Q: The target is an Mrr restriction endonuclease-like protein from Streptomycetaceae: MSDDEEYLEKSPAAARMGKAAEYLVAASCILATGGELNVSTSLVDDEGVDLVFHRRGSSTTLAVQVKARMSTGTQVQQGKLMAFVRSQTFQPRSDLDMLFVAVDVERGAIMTAWLIPSATFEAMVTEPNSRGRYRFSASMKPDSKDRWTPFRLTAAELPGRVLDRLAEL

The starting binder is a nanobody: QVQLVESGGGLVQPGGSLRLSCAASRSIDSNYVAGWYRQAPGKERESVASHAYESDPQYADSVKGRFTISRDNAKNTVYLQMNSLKPEDTAVYYCTTVNRFKSSRSWGQGTQVTVSS

In silico complex, binder last:
Amino acid sequence: MSDDEEYLEKSPAAARMGKAAEYLVAASCILATGGELNVSTSLVDDEGVDLVFHRRGSSTTLAVQVKARMSTGTQVQQGKLMAFVRSQTFQPRSDLDMLFVAVDVERGAIMTAWLIPSATFEAMVTEPNSRGRYRFSASMKPDSKDRWTPFRLTAAELPGRVLDRLAEL
Amino acid sequence: QVQLVESGGGLVQPGGSLRLSCAASRSIDSNYVAGWYRQAPGKERESVASHAYESDPQYADSVKGRFTISRDNAKNTVYLQMNSLKPEDTAVYYCTTVNRFKSSRSWGQGTQVTVSS
Repeated sequence: MSDDEEYLEKSPAAARMGKAAEYLVAASCILATGGELNVSTSLVDDEGVDLVFHRRGSSTTLAVQVKARMSTGTQVQQGKLMAFVRSQTFQPRSDLDMLFVAVDVERGAIMTAWLIPSATFEAMVTEPNSRGRYRFSASMKPDSKDRWTPFRLTAAELPGRVLDRLAEL
Repeated sequence: QVQLVESGGGLVQPGGSLRLSCAASRSIDSNYVAGWYRQAPGKERESVASHAYESDPQYADSVKGRFTISRDNAKNTVYLQMNSLKPEDTAVYYCTTVNRFKSSRSWGQGTQVTVSS
């Protein structure tokens, strides 16, 4: 059995690393925008919304579900991010985006991200696997193309894309 | 909003073919994911085919090799070519589009396909 990223998300260690990735995303967005972006989290862990972004002085929000994978994982070492989304709890809406992020554990930095409107994610997956999960699989290699490449971002591009999404809401 | 109208459904014998069409009210070019879903009586709606402009189409396992999704951008139309039809393909078929970079999805009203002797 490979180092199944799905399984690793269920361990205490994987949960801590996933939460750290969320903080990294939040901090990078706040710092890169000079505080124009602000970020909230839920007091109650529900429905898979990990971060809520807004612009300073605006009531418009963008909810984000984060799926993080670490540079210590086999797939990331091969230049690929693979993650799963539970179909039973996935409910696309106009103010919800999926964020897949690969994290360099040694540097504490975002390597590659994909920010995808939830309705687009729903439209681009076909059916869940036998365990009720949609599979996300995308190349991190800069010169590659796959169906997710239009959403692929460097760490530097991510905060601006969040601002763009907020502006569209 | 994109408005979508399906046509081409009907009654066909097993082993037959049908081509569904989905006319869109505006351009559905590279910014849109096009898709087909179906819903049989008493069952949940399921994805059949989807196509994002720069990539190969994706299909449900139950229809691979028999169905082909395609587009004609000059006519703002999405097609589903259905070959080797089986009774289990009987359903209402819905066309859908999503702007890839926004959270807007449009659905057609559906067209009935019945595969029966």

A: All structures and binding outcomes here are computed predictions, with no measurements behind them.

Q: The first trial changes Ser103 to Gly in CDR3, where the serine only grazes target Arg93, Ser94, Pro117, Ser118 and Ala119. Is that beneficial, detrimental or neutral?

A: Beneficial by a large predicted margin, so this becomes the current lead. Gly103 brushes target Pro117, Ala119 and Thr120, and binder Arg100 gains contact with target Met124. Binder Glu46 is no longer near the like-charged target Glu127, while CDR2 eases away from target Arg147. Removing the side chain may give CDR3 the room or flexibility to settle better.

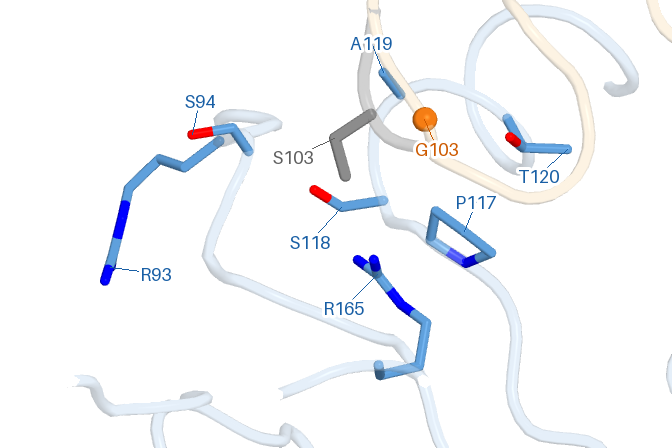
Ser103 to Gly, with the old side chain gray, the new residue orange and target residues, including Pro117, Ala119 and Thr120, blue. Dashes in these pictures mark polar contacts in a single prediction; some don't hold up in repeat predictions, and the text doesn't count them.

Q: Next come Ser55 to Phe in CDR2 and Arg100 to Met in CDR3. The serine skims target Arg147, while the arginine lies against target Thr120, Met124 and Phe151, with a backbone hydrogen bond to Thr120. Does the target get a stronger partner?

A: Yes, a stronger one in the prediction, and both substitutions are kept. Phe55 rests against target Lys145, Asp146 and Arg147. Met100 keeps the backbone bond and contacts target Thr120, Pro150 and Phe151. The ring plausibly covers the loop's long side chains, and methionine suits a nonpolar patch, but neither can be credited alone.

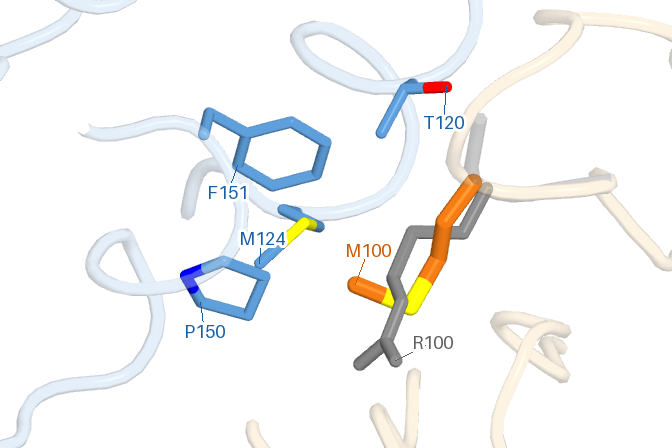
Arg100 to Met, with target Thr120, Met124, Pro150 and Phe151.

Q: How does Phe101 to Leu rate? This CDR3 residue sits against target Pro150 and Phe151 and makes a backbone hydrogen bond to target Arg161.

A: Neutral as modelled, so Phe101 stays. Leucine keeps the bond and the contact with target Phe151 but loses Pro150. Binder Ser50 gains a hydrogen bond to target Thr126, while binder Met100 loses its packing against target Thr120. A smaller hydrophobic side chain seems adequate in this setting.

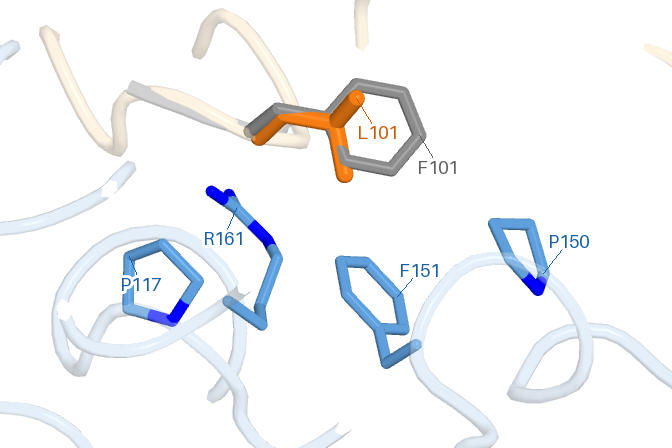
Phe101 to Leu, with target Pro150, Phe151 and Arg161.

Q: Is Val33 to Ile favourable or unfavourable? The valine, in CDR1, meets Ala123 and Met124 on a target helix.

A: Neither; the prediction looks neutral, and Val33 stays. Isoleucine touches the same pair, so its extra carbon appears to add little. Elsewhere, binder Lys102 reaches target Glu168, while binder Asn99 and Met100 give up some contact with target Thr120.

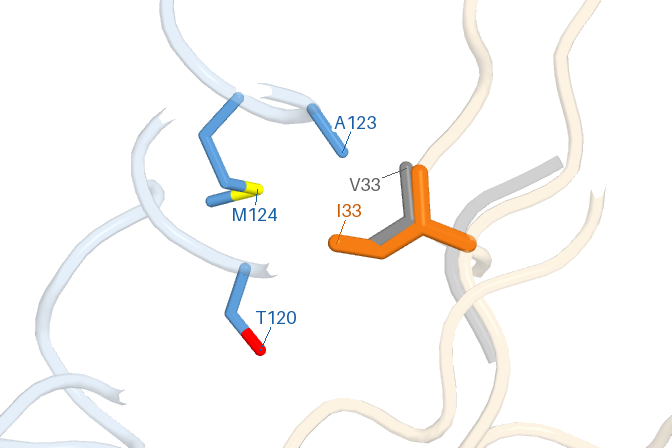
Val33 to Ile, with target Thr120, Ala123 and Met124.

Q: In CDR3, Asn99 has a backbone hydrogen bond to target Thr120. Does Asn99 to Phe do anything to binding?

A: Not really; predicted binding is similar, and the substitution is dropped. The bond disappears and the phenylalanine scarcely reaches Thr120. Binder Val98 loses target Ala119, while binder Ser50 and Lys102 pick up target Thr126 and Glu168, respectively. These shifts may cancel out.

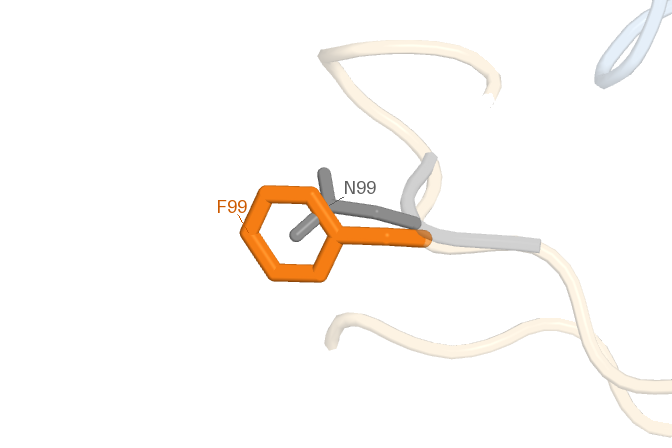
Asn99 to Phe, with no target residue close enough to be drawn.

Q: Gln58 in CDR2 leans on target Arg147. Does Gln58 to Glu make the nanobody bind better?

A: No, computed binding stays about the same, so Gln58 remains. Glu58 forms a salt bridge with Arg147 and also touches target Thr126. The attraction may only repay the cost of drawing the charges out of water.

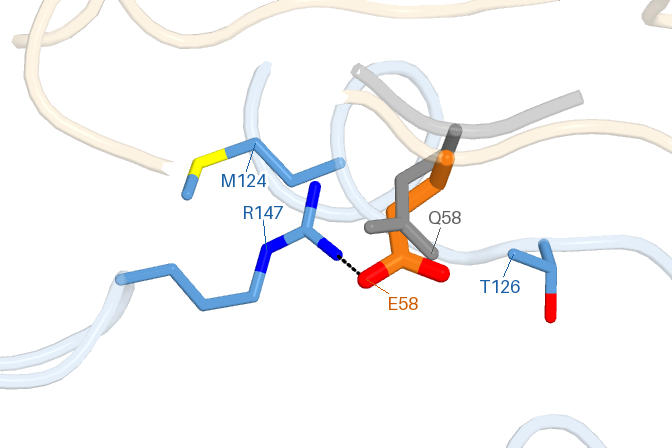
Gln58 to Glu, with target Met124, Thr126 and Arg147.

Q: Arg105 in CDR3 forms a salt bridge with target Glu122 and a hydrogen bond to the backbone of target Ala119. Is Arg105 to Asn beneficial, detrimental or neutral?

A: Neutral in the prediction, and the current lead stands. Asparagine loses both interactions and only brushes Ala119, and binder Met100 again loosens against target Thr120. The arginine's polar links apparently bring little net benefit, perhaps because water competes for them.

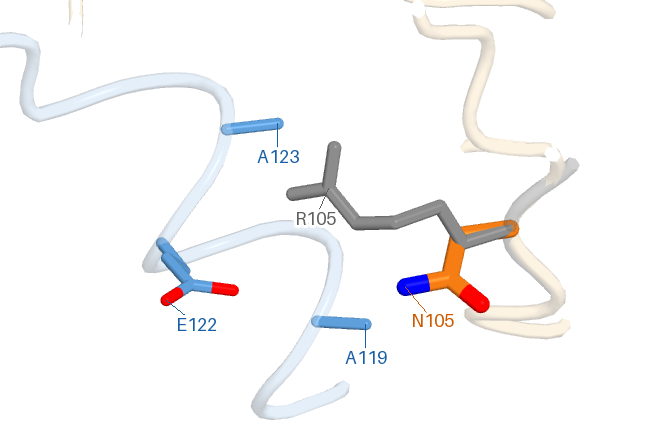
Arg105 to Asn, with target Ala119, Glu122 and Ala123.

Q: Now take Gly103 to Leu with Arg105 to Met. The glycine lightly touches target Pro117, Ala119 and Thr120, and the arginine has those links to target Ala119 and Glu122. Is this a stronger partner than the current lead?

A: No, it is predicted to be far weaker, and neither substitution is kept. No reliable bound arrangement emerges, so there are no new contacts to read. Since losing the arginine is tolerated with asparagine, crowding by Leu103 is a reasonable suspicion, though Met105 may contribute.

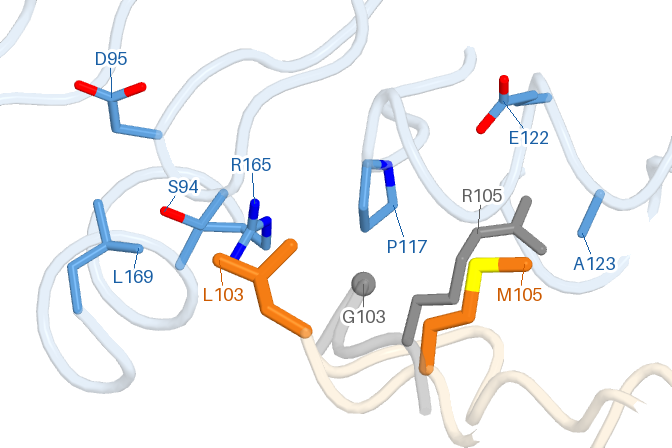
Gly103 to Leu and Arg105 to Met, with target residues including Pro117, Glu122, Ala123 and Arg165.

Q: Glu54 in CDR2 makes a salt bridge with target Lys145. Does Glu54 to Asp help, hurt or make no difference?

A: It makes little difference to modelled binding, and Glu54 stays. The shorter aspartate hardly reaches Lys145 and the bridge is lost, which suggests that this charge pair is also dispensable.

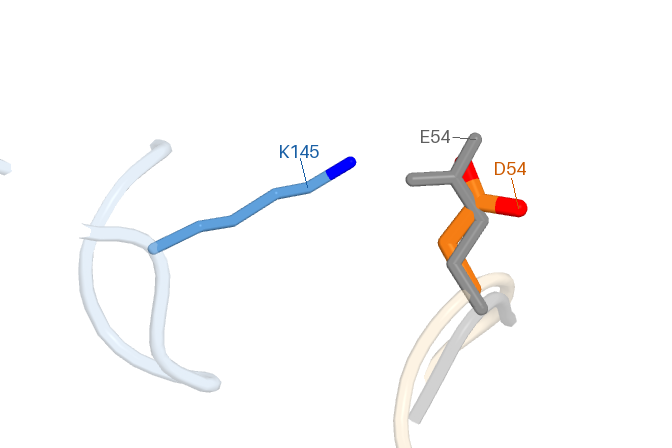
Glu54 to Asp, with target Lys145.

Q: Ser50 in CDR2 hydrogen-bonds to the backbone of target Ala123. Is Ser50 to Ile favourable or unfavourable?

A: Neither, by the prediction, so Ser50 remains. Isoleucine trades the bond for contact with target Met124, Val125 and Thr126. Binder Arg105 gains target Ala123, but binder Val98 loses target Ala119 and binder Asn99 loses its bond to target Thr120. It looks like an even exchange.

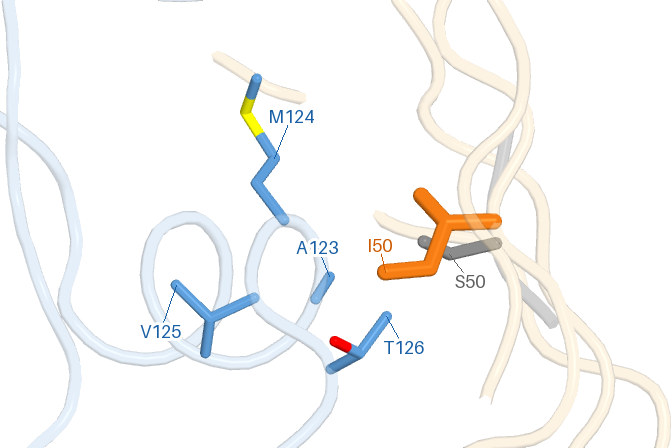
Ser50 to Ile, with target Ala123, Met124, Val125 and Thr126.

Q: Do Phe55 to Leu and Val98 to Arg together affect binding? The phenylalanine covers target Lys145, Asp146 and Arg147, and the valine, in CDR3, nestles against target Ala119, Thr120 and Ala123.

A: Yes, they weaken predicted binding greatly, and both are discarded. The nanobody cannot be placed on the target with confidence. A long, charged arginine may not fit where valine meets the helix, and leucine may cover the loop less well, but the trial cannot separate these effects.

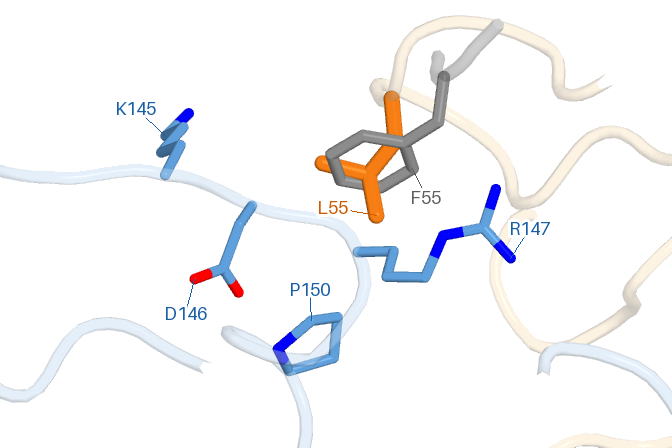
Phe55 to Leu, with target Lys145, Asp146, Arg147 and Pro150.

Q: Back at binder Asn99, with its backbone bond to target Thr120, does Asn99 to Leu improve binding?

A: Yes, predicted binding goes up, and Leu99 joins the current lead. It loses the bond and only skims Thr120, and binder Met100 sits less closely against that residue too. The contacts do not explain the gain. Leucine may favour a useful loop shape, but hydrophobicity alone seems insufficient, since phenylalanine here is neutral.

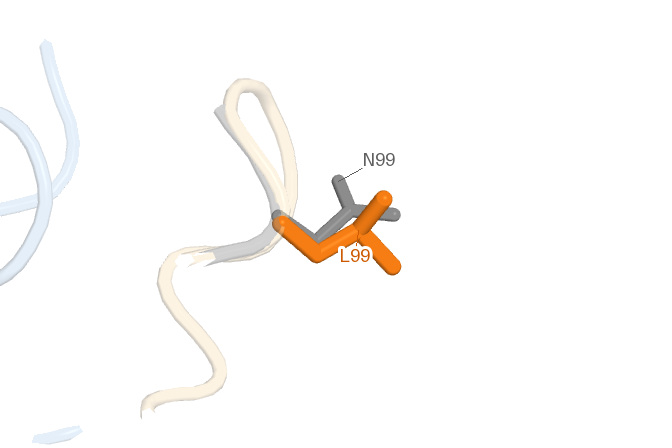
Asn99 to Leu, with no target residue near enough to be shown.

Q: Binder Phe55 now touches target Pro150 as well as Lys145, Asp146 and Arg147. Which label fits Phe55 to Trp: beneficial, detrimental or neutral?

A: Neutral as computed, so Phe55 stays. Tryptophan covers the same loop but loses Pro150. Target Thr126 gains contact with binder Ser47 and Ser50 and loses it with binder Gln58. The larger ring seems to fit without offering an advantage.

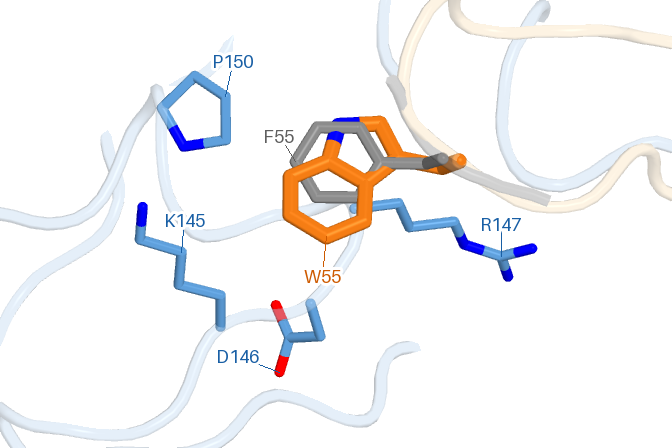
Phe55 to Trp, with target Lys145, Asp146, Arg147 and Pro150.

Q: Binder Val33 still rests on target Ala123 and Met124. Does Val33 to Pro give the target a stronger partner?

A: No, a far weaker one is predicted, and Val33 is retained. Proline holds only Met124, which binder Ala52 now also touches. In CDR2, Ser50 and Gln58 lose their hydrogen bonds to target Ala123 and Arg147, and Phe55 loses target Lys145. Proline restricts the backbone and lacks an amide hydrogen, so it may distort the neighbouring binding surface.

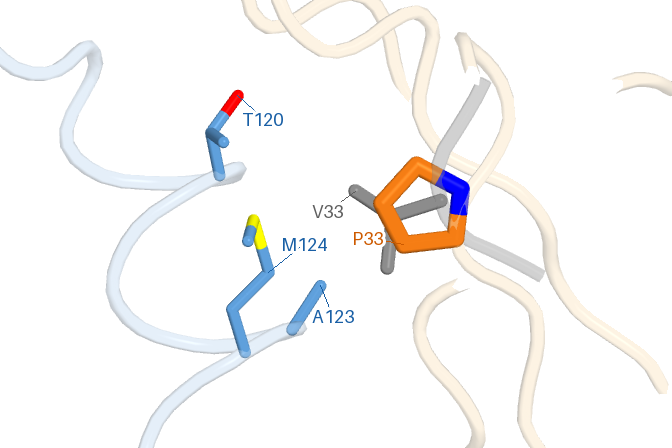
Val33 to Pro, with target Thr120, Ala123 and Met124.

Q: How do Gln58 to Glu and Phe101 to Leu rate together? The glutamine now touches target Thr126 and hydrogen-bonds to target Arg147. The phenylalanine meets target Pro150 and Phe151, with its backbone bond to target Arg161.

A: They hurt predicted binding and are not kept. Glu58 touches target Arg147 without a hydrogen bond or salt bridge, and Leu101 retains only target Phe151, although binder Ser47 gains target Thr126. Each substitution is neutral alone in the earlier design with Asn99, so small losses may add up, or Leu99 may alter what is tolerated.

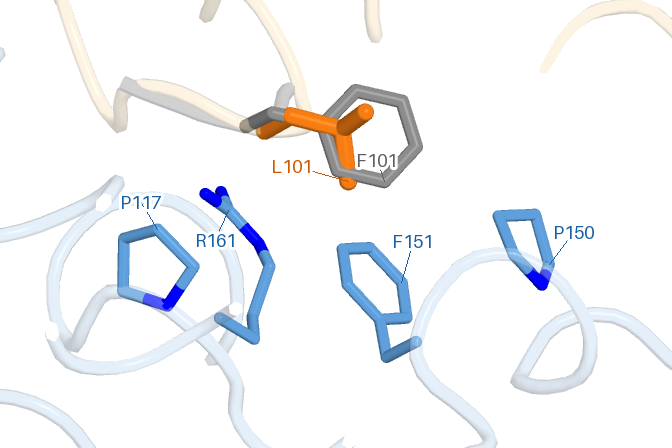
Phe101 to Leu, with target Pro117, Pro150, Phe151 and Arg161.

Q: Which design is best overall?

A: The one carrying Ser55 to Phe, Asn99 to Leu, Arg100 to Met and Ser103 to Gly. It has a confidently modelled interface and is predicted to bind far better than the start: QVQLVESGGGLVQPGGSLRLSCAASRSIDSNYVAGWYRQAPGKERESVASHAYEFDPQYADSVKGRFTISRDNAKNTVYLQMNSLKPEDTAVYYCTTVLMFKGSRSWGQGTQVTVSS

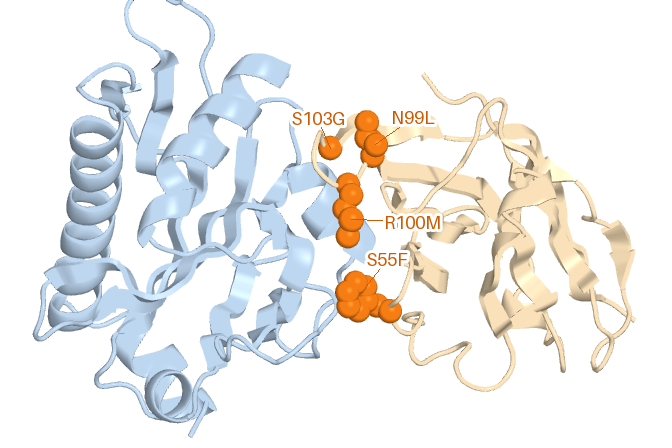
The final complex, with the target pale blue, the binder pale orange and side chains that differ from the start as orange spheres.

Q: What does this target want from a binder?

A: The predictions favour a close, largely nonpolar fit. Compact binder Val33 and Val98 meet the target helix from Ala119 to Met124, while hydrophobic binder Met100 and Phe101 cover target Pro150 and Phe151 and add backbone hydrogen bonds. An aromatic ring at binder position 55 suits the target loop from Lys145 to Arg147. Binder Gly103 and Leu99 each bring a predicted gain despite little direct contact, whereas salt bridges from binder positions 54, 58 and 105 seem to matter little.

The predictions argue against proline at binder position 33 and against pairing Leu103 with Met105, Leu55 with Arg98, or Glu58 with Leu101. They also caution against assuming that substitutions tolerated separately stay harmless when combined in a changed design.